Engineer: The site on SdhE, a bacterial FAD assembly factor, is a helical surface where leucines and aromatic rings lie among charged side chains. How does a nanobody cover the greasy parts while accommodating the charges?

The target is: MRELDVLLERYLAGSYQFASSQDKAAFEQILALQDPELARYLLAGHEPTDPAIASVVAQISPRPSVR

The starting nanobody is: QVQLVESGGGLVQAGGSLRLSCAASGSIISTSTLGWYRQAPGKQRDFLAVIFPSGIIFYADSVKGRFTISRDNAKNTAYLQMNSLKVEDTAVYYCAAFSLDEDLEDYWGQGTQVTVSS

The predicted pose of the binder on its target:
């Protein structure tokens, strides 16, 4: 899904380089998810049970700031 | 101390191709997340492509289908094959290695200039 790709690309462009080892590993797990599950976490607001994945999902989730 | 050295940049006409190399001075290519980024004058650094230690690859939408990231663990080198180059691809290109080990640093190359002429 293009919307998911935009969110993942934004994370790689900005936050990934400053991420902890735990967050980097969790991000790779997030990339391995199938699109329906990833959309539940990033778009529909479902909270993952794994705290490491939940932390990175919170950083990726769209909460657009006012420009 | 690990160093990353980019090479293969230069001047190329639009529609042309270049292959960038990123040679590491230590054995880090197989165990690090490897990324290619670029920065044009006056702009923020853009993400282009990444290959994870697992082999998962992700591309920025702007280069998908035109650029290919790869690595050769035996040569301790990462590559970026760039095809169908456009004038807007003109930038300094950087490779980066991001460690999954908190005790190890992330490394950036010094960059290689790519200039695409019309």
């Amino acid at each position: 899904m293009r919307e998911l790709d935009v969110l993942l690309e934004r994370y790689l462009a900005g936050s990934y380089q400053f991420a902890s080892s735990q967050d980097k590993a969790a991000f790779e797990q997030i990339l391995a998810l199938q699109d329906p599950e990833l959309a539940r976490y990033l778009l529909a607001g479902h909270e993952p049970t794994d705290p490491a994945i939940a932390s990175v999902v919170a950083q990726i989730s769209p909460r657009p700031s006012v420009r | 101390q690990v160093q990353l050295v980019e090479s293969g940049g230069g001047l190329v006409q639009a529609g042309g191709s270049l292959r960038l190399s990123c040679a590491a001075s230590g054995s880090i290519i197989s165990t690090s997340t490897l990324g290619w980024y670029r920065q044009a004058p006056g702009k923020q650094r853009d993400f282009l492509a990444v290959i994870f230690p697992s082999g998962i690859i992700f591309y920025a939408d702007s280069v998908k289908g035109r650029f290919t990231i790869s690595r050769d663990n035996a040569k301790n080198t990462a590559y970026l094959q760039m095809n169908s180059l456009k004038v807007e691809d003109t930038a300094v290109y950087y490779c980066a290695a991001f460690s999954l080990d908190e005790d190890l640093e992330d490394y950036w190359g010094q960059g290689t200039q790519v200039t695409v002429s019309s």

Analyst: It sets aromatic side chains against the target's Leu12, Tyr16 and Leu31, with polar contacts around them. Every structure and outcome here is computed, not measured. Nanobody numbering is sequential along the chain.

Engineer: The nanobody's Phe98, in CDR3, rests against the target's Tyr16, Gln17 and Lys24. What would you expect Phe98Thr to do to binding?

Analyst: Probably weaken it. Threonine reaches only Lys24, and hydrogen bonds to the target's Leu12, Tyr16 and Glu28 disappear. The ring may steady the surrounding interface.

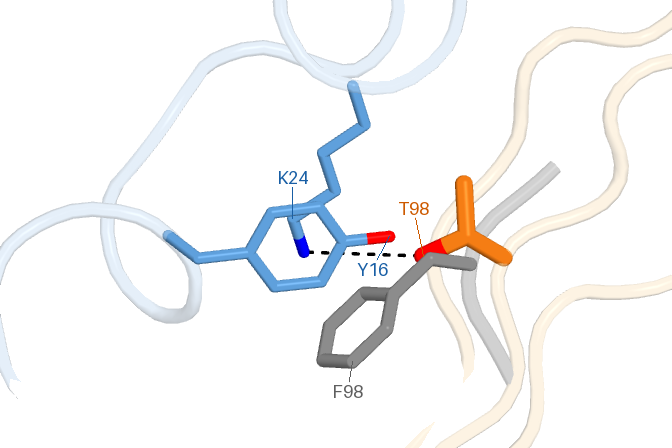
Phe98Thr near target Tyr16 and Lys24, with the old binder laid onto the new pose, the old side chain gray, the new orange and target residues blue. Only one of the repeated predictions is pictured each time, with dashes for its possible hydrogen bonds; the description keeps to bonds found in a majority of the models.

Engineer: Ile56 in CDR2 touches the target's Leu31, while Leu100 in CDR3 touches its Lys24 and makes a backbone hydrogen bond to its Ser21. With Ile56Ser and Leu100Gln, would the predicted hold be firmer?

Analyst: No, about as firm as before. Ser56 only grazes the target, and Gln100 keeps just the Lys24 contact. The nanobody's Phe58 picks up Leu31, perhaps compensating.

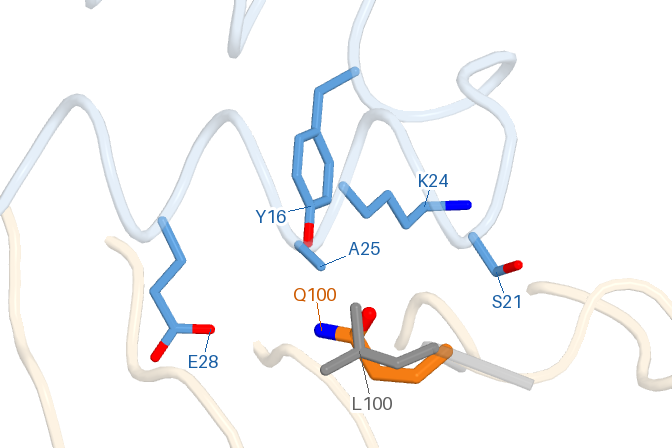
Leu100Gln with target Ser21, Lys24 and Glu28.

Engineer: Does Ile56Ser bring stronger predicted binding when paired with Asp101Ser, at a CDR3 residue that only brushes the target's Ser21?

Analyst: No, it roughly matches the starting design. Ser101 is just as peripheral, and the nanobody's Phe58 again covers the target's Leu31. Ile56 looks dispensable.

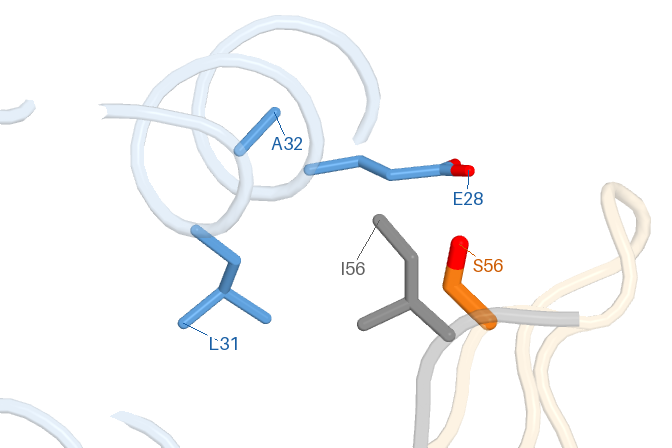
Ile56Ser with target Glu28, Leu31 and Ala32.

Engineer: What do you expect from Leu100Arg, replacing that leucine beside the target's Ser21 and Lys24?

Analyst: Probably no real change in binding. Arginine trades both contacts for a salt bridge with the target's Glu28. Exposed charge pairs compete with water, which may limit their value.

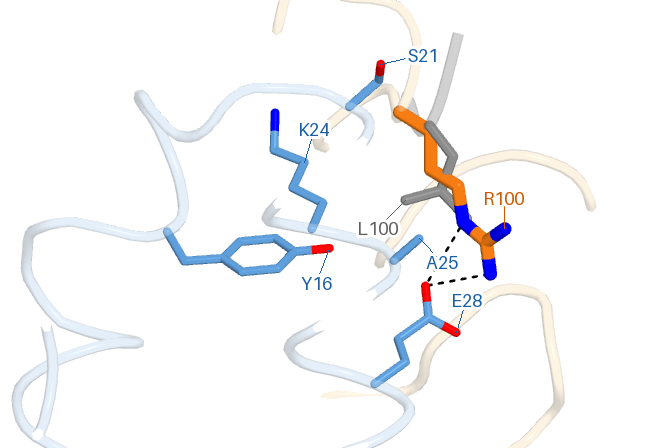
Leu100Arg with target Ser21, Lys24 and Glu28.

Engineer: Thr33 in CDR1 lies against the target's Tyr16 and hydrogen-bonds to it. Ser54 in CDR2 bonds to the target's Glu28. Would Thr33Trp with Ser54Tyr hold more firmly?

Analyst: No, far less firmly by prediction, and the mutant has no reliable placement. Large rings may not fit where small hydroxyl side chains sat, though either mutation could be responsible.

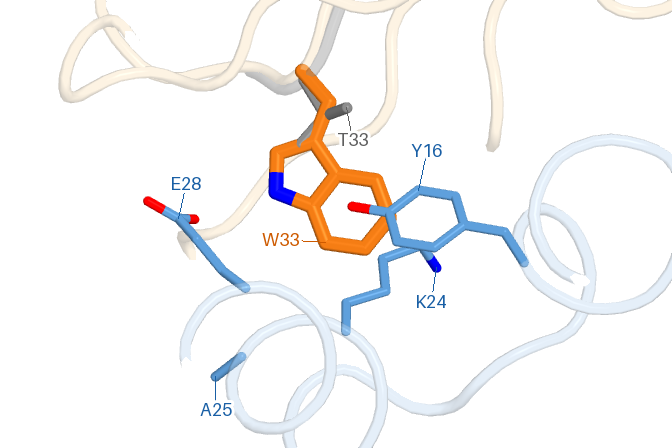
Thr33Trp laid onto the earlier design's pose, near target Tyr16, Lys24 and Glu28.

Engineer: Thr31 in CDR1 has no lasting target contact. Glu102 in CDR3 touches the target's Ser20 and makes several hydrogen bonds with its Ser21. Do Thr31Ile and Glu102Asp strengthen binding?

Analyst: Yes, stronger binding is predicted, and both carry forward in the best design so far. Ile31 stays out of contact, Asp102 still bonds to Ser21, and the nanobody's Ser99 gains a backbone hydrogen bond to the target's Lys24. The shorter acid may seat the loop better, but neither mutation is tested alone.

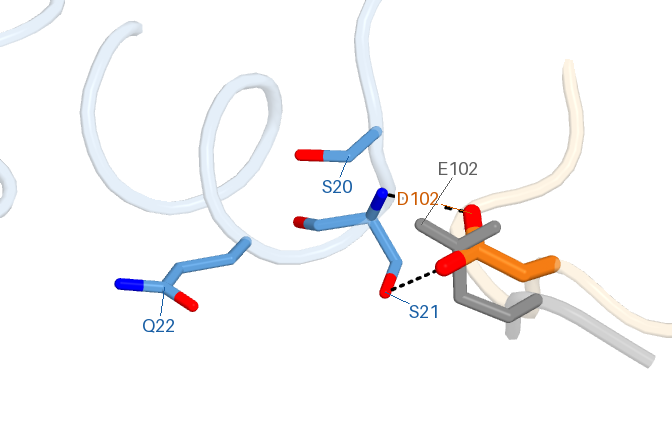
Glu102Asp with target Ser20, Ser21 and Gln22.

Engineer: Phe52 in CDR2 nestles among the target's Tyr16, Phe27, Glu28 and Leu31. Asp106 in CDR3 skims its Gln17 and Lys24. What should Phe52Val with Asp106Glu do?

Analyst: Probably weaken binding greatly, with no dependable pose emerging. I suspect valine is too small to replace the ring, though the pair leaves that open.

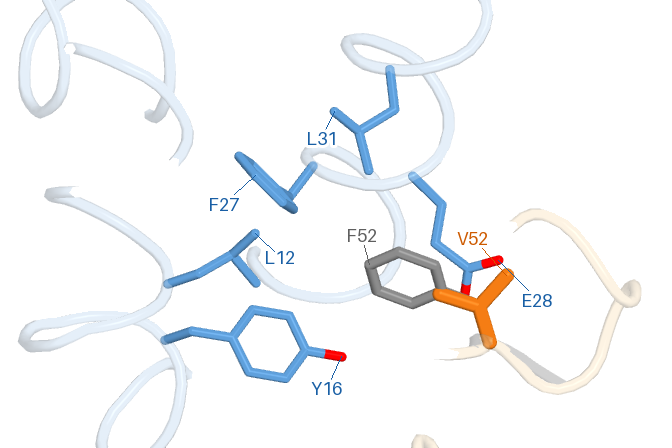
Phe52Val laid onto the earlier design's pose, near target Tyr16, Phe27, Glu28 and Leu31.

Engineer: Ser99 in CDR3 now has that backbone bond to the target's Lys24. Would Ser99Asp tighten the hold?

Analyst: No, a looser hold is predicted. Aspartate hardly meets Lys24 despite its opposite charge, and the nanobody's Asp102 no longer packs against the target's Ser21. The loop's shape may be disturbed.

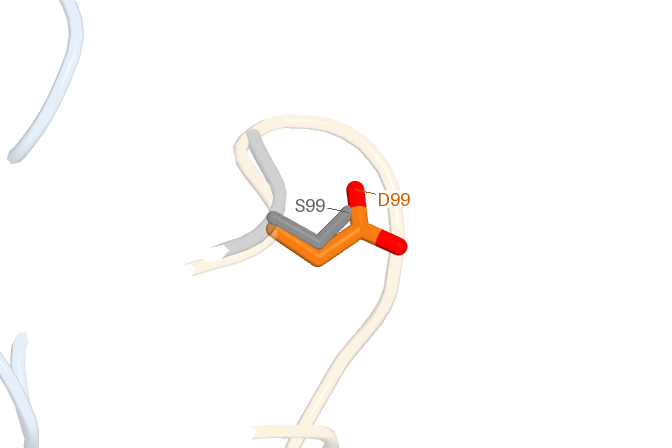
Ser99Asp, with no target residue close enough to draw.

Engineer: Asp102 hydrogen-bonds to the side chain and backbone of the target's Ser21. Does Asp102Pro bind more strongly than the best design so far?

Analyst: No, the two are predicted to be about level. Proline touches Ser21 without either bond, and the nanobody's Ser99 loses its bond too. Small gains elsewhere may compensate, but these bonds seem optional.

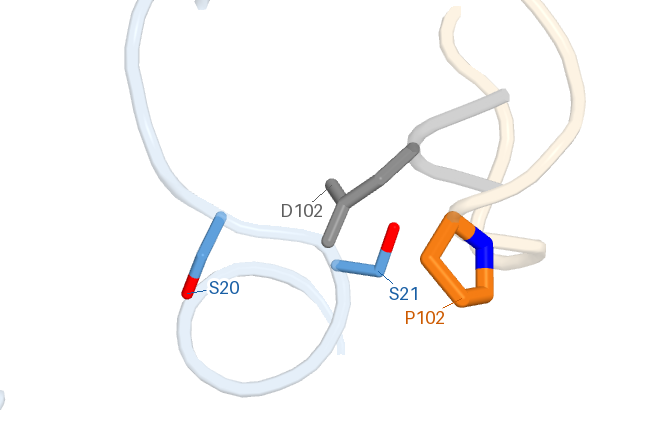
Asp102Pro with target Ser20 and Ser21.

Engineer: Phe58 in CDR2 spans the target's Asp5, Leu8, Glu9, Leu12 and Leu31. What do you expect from Phe58Tyr plus Thr33Phe, at the threonine bonded to its Tyr16?

Analyst: Probably much weaker binding, and the pose is uncertain. A ring at 33 cannot supply threonine's side-chain bond, and a new hydroxyl at 58 may be awkward to bury. Their effects cannot be separated.

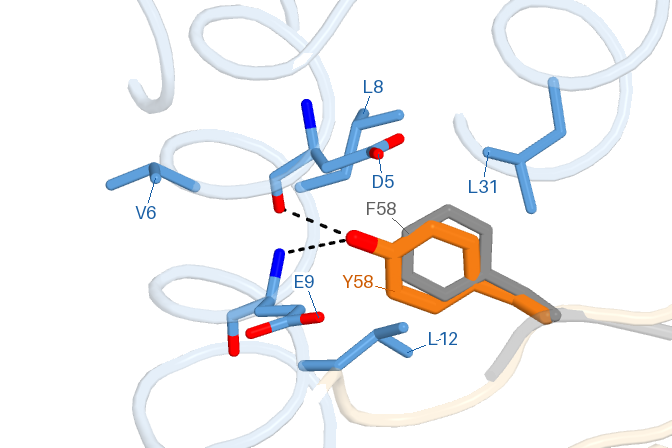
Phe58Tyr with target Asp5, Leu8, Glu9, Leu12 and Leu31.

Engineer: Val50 in CDR2 touches the target's Leu12. Would Val50Leu hold more firmly together with Thr33Gly, which removes the side chain against its Tyr16?

Analyst: No, far less firmly in the prediction. Gly33 bonds to Tyr16 through its backbone, and Leu50 shifts from Leu12 to Tyr16. The nanobody's Tyr37 and Ser54 lose their bonds to the target's Leu12 and Glu28, suggesting that the pair alters the seating.

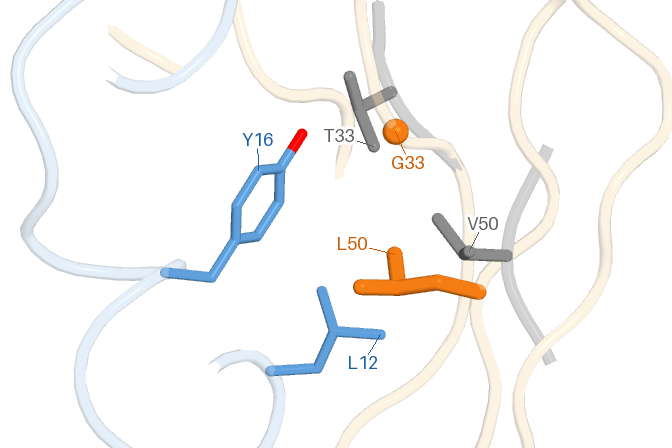
Thr33Gly and Val50Leu with target Leu12 and Tyr16.

Engineer: Does Ser99Trp, at the serine whose backbone meets the target's Lys24, give stronger binding?

Analyst: No, predicted binding weakens. Tryptophan scarcely reaches Lys24, so its bulk buys little contact. As with aspartate, the loop may prefer the smaller serine.

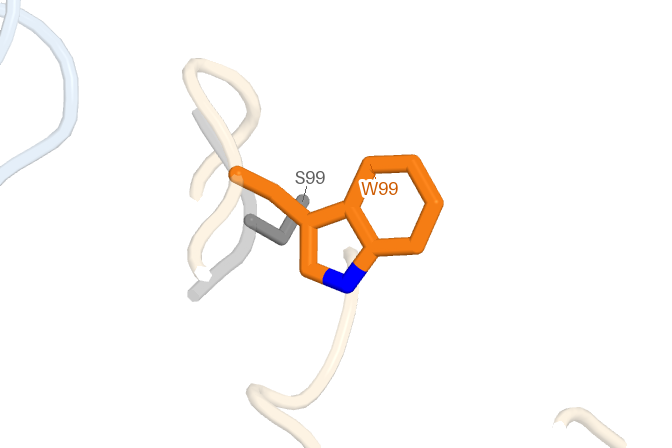
Ser99Trp, with no target residue near enough to show.

Engineer: What would Thr33Gln and Ser54Val do, replacing the hydrogen-bond partners of the target's Tyr16 and Glu28?

Analyst: Probably weaken binding sharply, leaving no trustworthy pose. Glutamine may be too long, and valine has no hydroxyl. Every mutant at 33 so far fares badly, though each carries a second mutation.

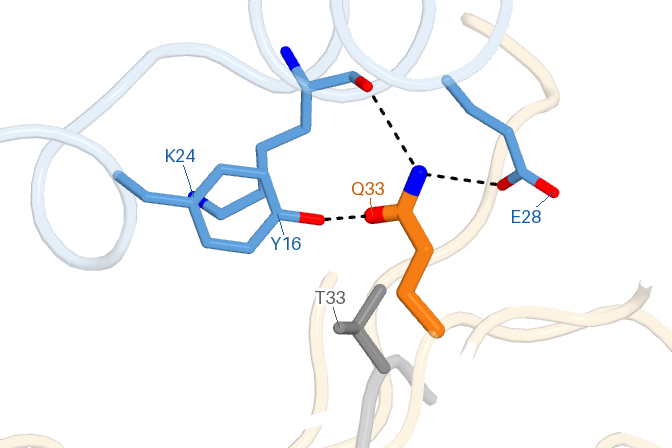
Thr33Gln with target Tyr16, Lys24 and Glu28.

Engineer: Ser54 bonds to the target's Glu28, and Ser99 to its Lys24. Would Ser54Lys with Ser99Tyr grip more firmly?

Analyst: No, less firmly, as modelled. Lys54 lies against Glu28 and bonds through its backbone, without a salt bridge. Tyr99 makes only glancing contact with Lys24. Other replacements at 99 are unfavorable alone, so the lysine may not be the cause.

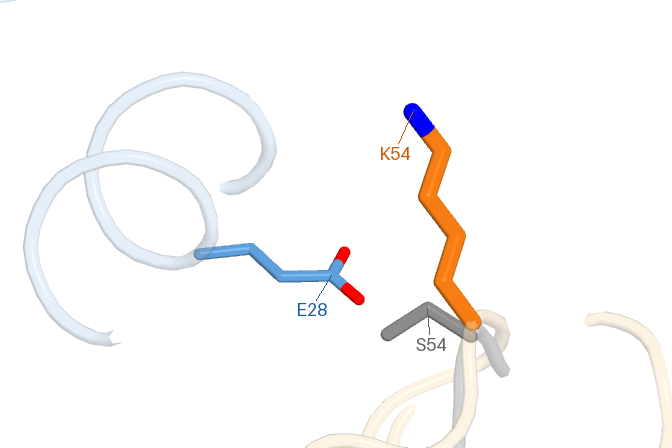
Ser54Lys with target Glu28.

Engineer: Does Val50Tyr, at the valine touching the target's Leu12, improve binding?

Analyst: No, weaker binding is predicted. Tyrosine touches the target's Leu12 and Tyr16 and bonds to the Leu12 backbone, but the nanobody's Tyr37 loses its own bond there, and Ala60 leaves the target's Glu9. The leucine mutant shares both losses, so extra bulk probably displaces neighbors.

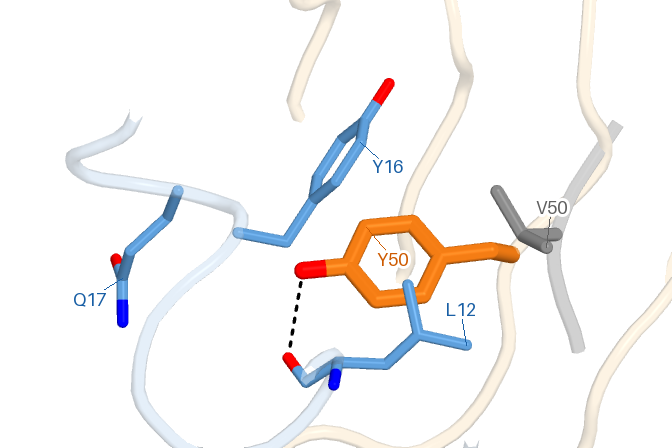
Val50Tyr with target Leu12, Tyr16 and Gln17.

Engineer: What do you expect from Phe52Asn, at the ring among the target's Tyr16, Phe27, Glu28 and Leu31?

Analyst: Probably far weaker binding. Asparagine offers a hydrogen bond to Glu28 but none of the packing, and the nanobody's Thr33 and Ser54 lose their bonds. A small polar group seems a poor cover for this greasy patch.

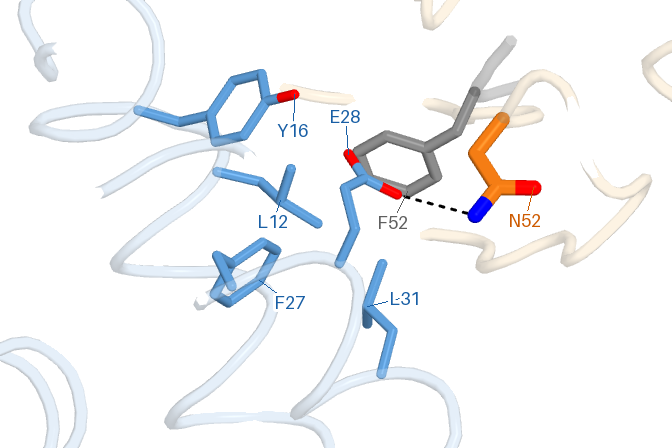
Phe52Asn with target Tyr16, Phe27, Glu28 and Leu31.

Engineer: In the best design so far, Phe98 touches the target's Tyr16 and Gln17, and Ser99 bonds to its Lys24. Would Phe98Asn with Ser99Ile hold more firmly?

Analyst: No, the computed hold is much looser. Asn98 touches only Lys24, and Ile99 has no lasting contact. Despite new salt bridges elsewhere, the same hydrogen bonds vanish as with Phe98Thr. That again suggests the ring supports them, though Ile99 may add to the loss.

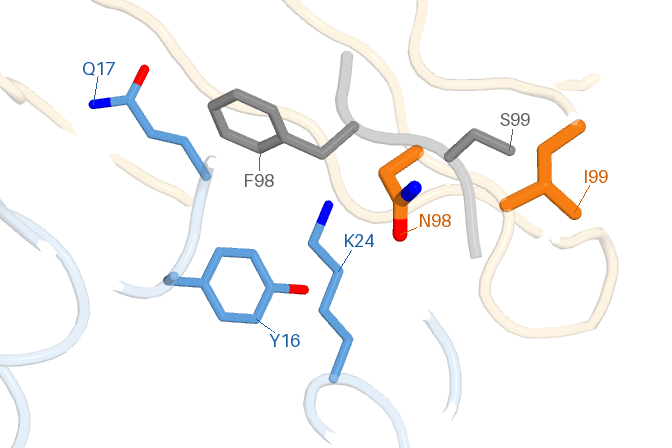
Phe98Asn and Ser99Ile with target Tyr16, Gln17 and Lys24.

Engineer: Does Phe52Leu, keeping a hydrophobic side chain at the target's Tyr16, Phe27, Glu28 and Leu31, strengthen binding?

Analyst: No, predicted binding weakens, though less than with asparagine. Leucine retains Glu28 and Leu31 but misses both aromatic residues. Greasiness apparently helps, but spanning the patch seems to need the ring.

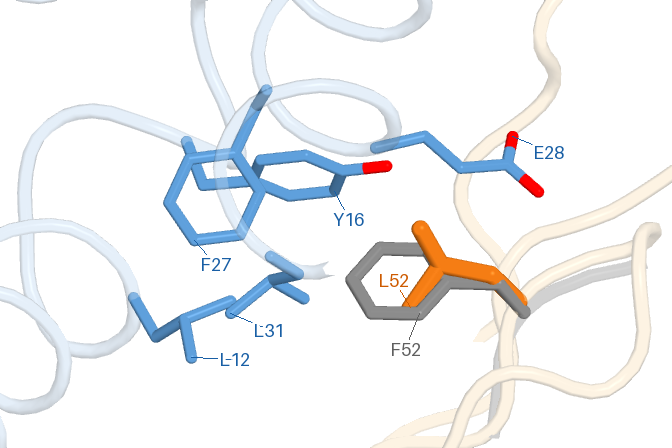
Phe52Leu with target Tyr16, Phe27, Glu28 and Leu31.

Engineer: Leu100 now touches only the target's Lys24. What would you expect Leu100Glu to do to binding?

Analyst: Probably strengthen it greatly, so it carries forward. Glutamate lies against the target's Lys24 and Ala25, and the nanobody's Phe98 regains Lys24. An acid may suit that lysine, whereas glutamine and arginine brought no gain in the starting design. Yet Glu100 forms no salt bridge and sits near the target's like-charged Glu28, so the contacts do not fully explain the gain.

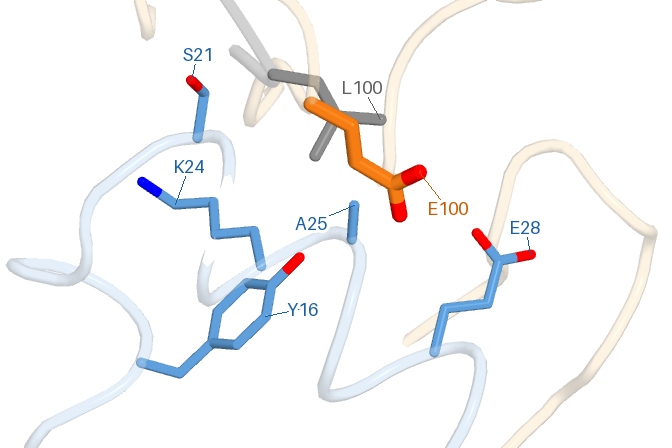
Leu100Glu with target Lys24, Ala25 and Glu28.

Engineer: Which design is best overall?

Analyst: The one with Thr31Ile, Leu100Glu and Glu102Asp. It has a confidently modelled interface and is predicted to bind far better than the start.

Its sequence is: QVQLVESGGGLVQAGGSLRLSCAASGSIISISTLGWYRQAPGKQRDFLAVIFPSGIIFYADSVKGRFTISRDNAKNTAYLQMNSLKVEDTAVYYCAAFSEDDDLEDYWGQGTQVTVSS

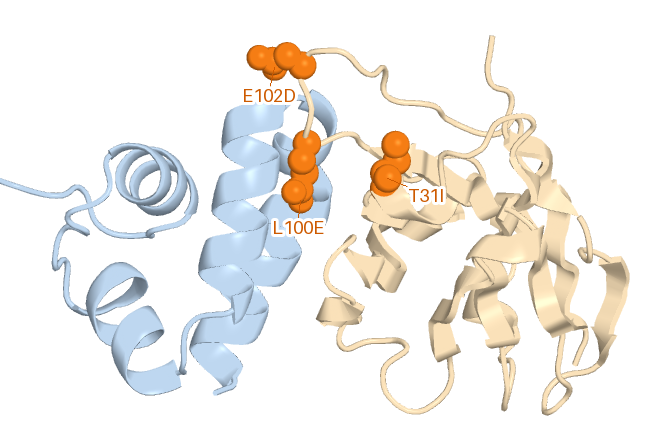
The whole final complex, with the target pale blue, the nanobody pale orange and side chains that differ from the start as orange spheres.

Engineer: What does this target want from a binder?

Analyst: The predictions favor phenylalanine at nanobody position 52, across the target's Tyr16, Phe27 and Leu31, and at 98, against its Tyr16, Gln17 and Lys24. They favor compact Val50 on the target's Leu12, leaving room for the nanobody's Tyr37 to bond there. Keeping Thr33, Ser54 and Phe58 also looks prudent, although that evidence comes only from paired mutations.

In CDR3, they favor a small serine at 99 and glutamate at 100, while 102 accepts aspartate or proline. Positions 56 and 101 appear to tolerate serine. They argue against shrinking the rings at 52 and 98, adding bulk at 50 or 99, and trading hydrophobic packing for an isolated polar contact.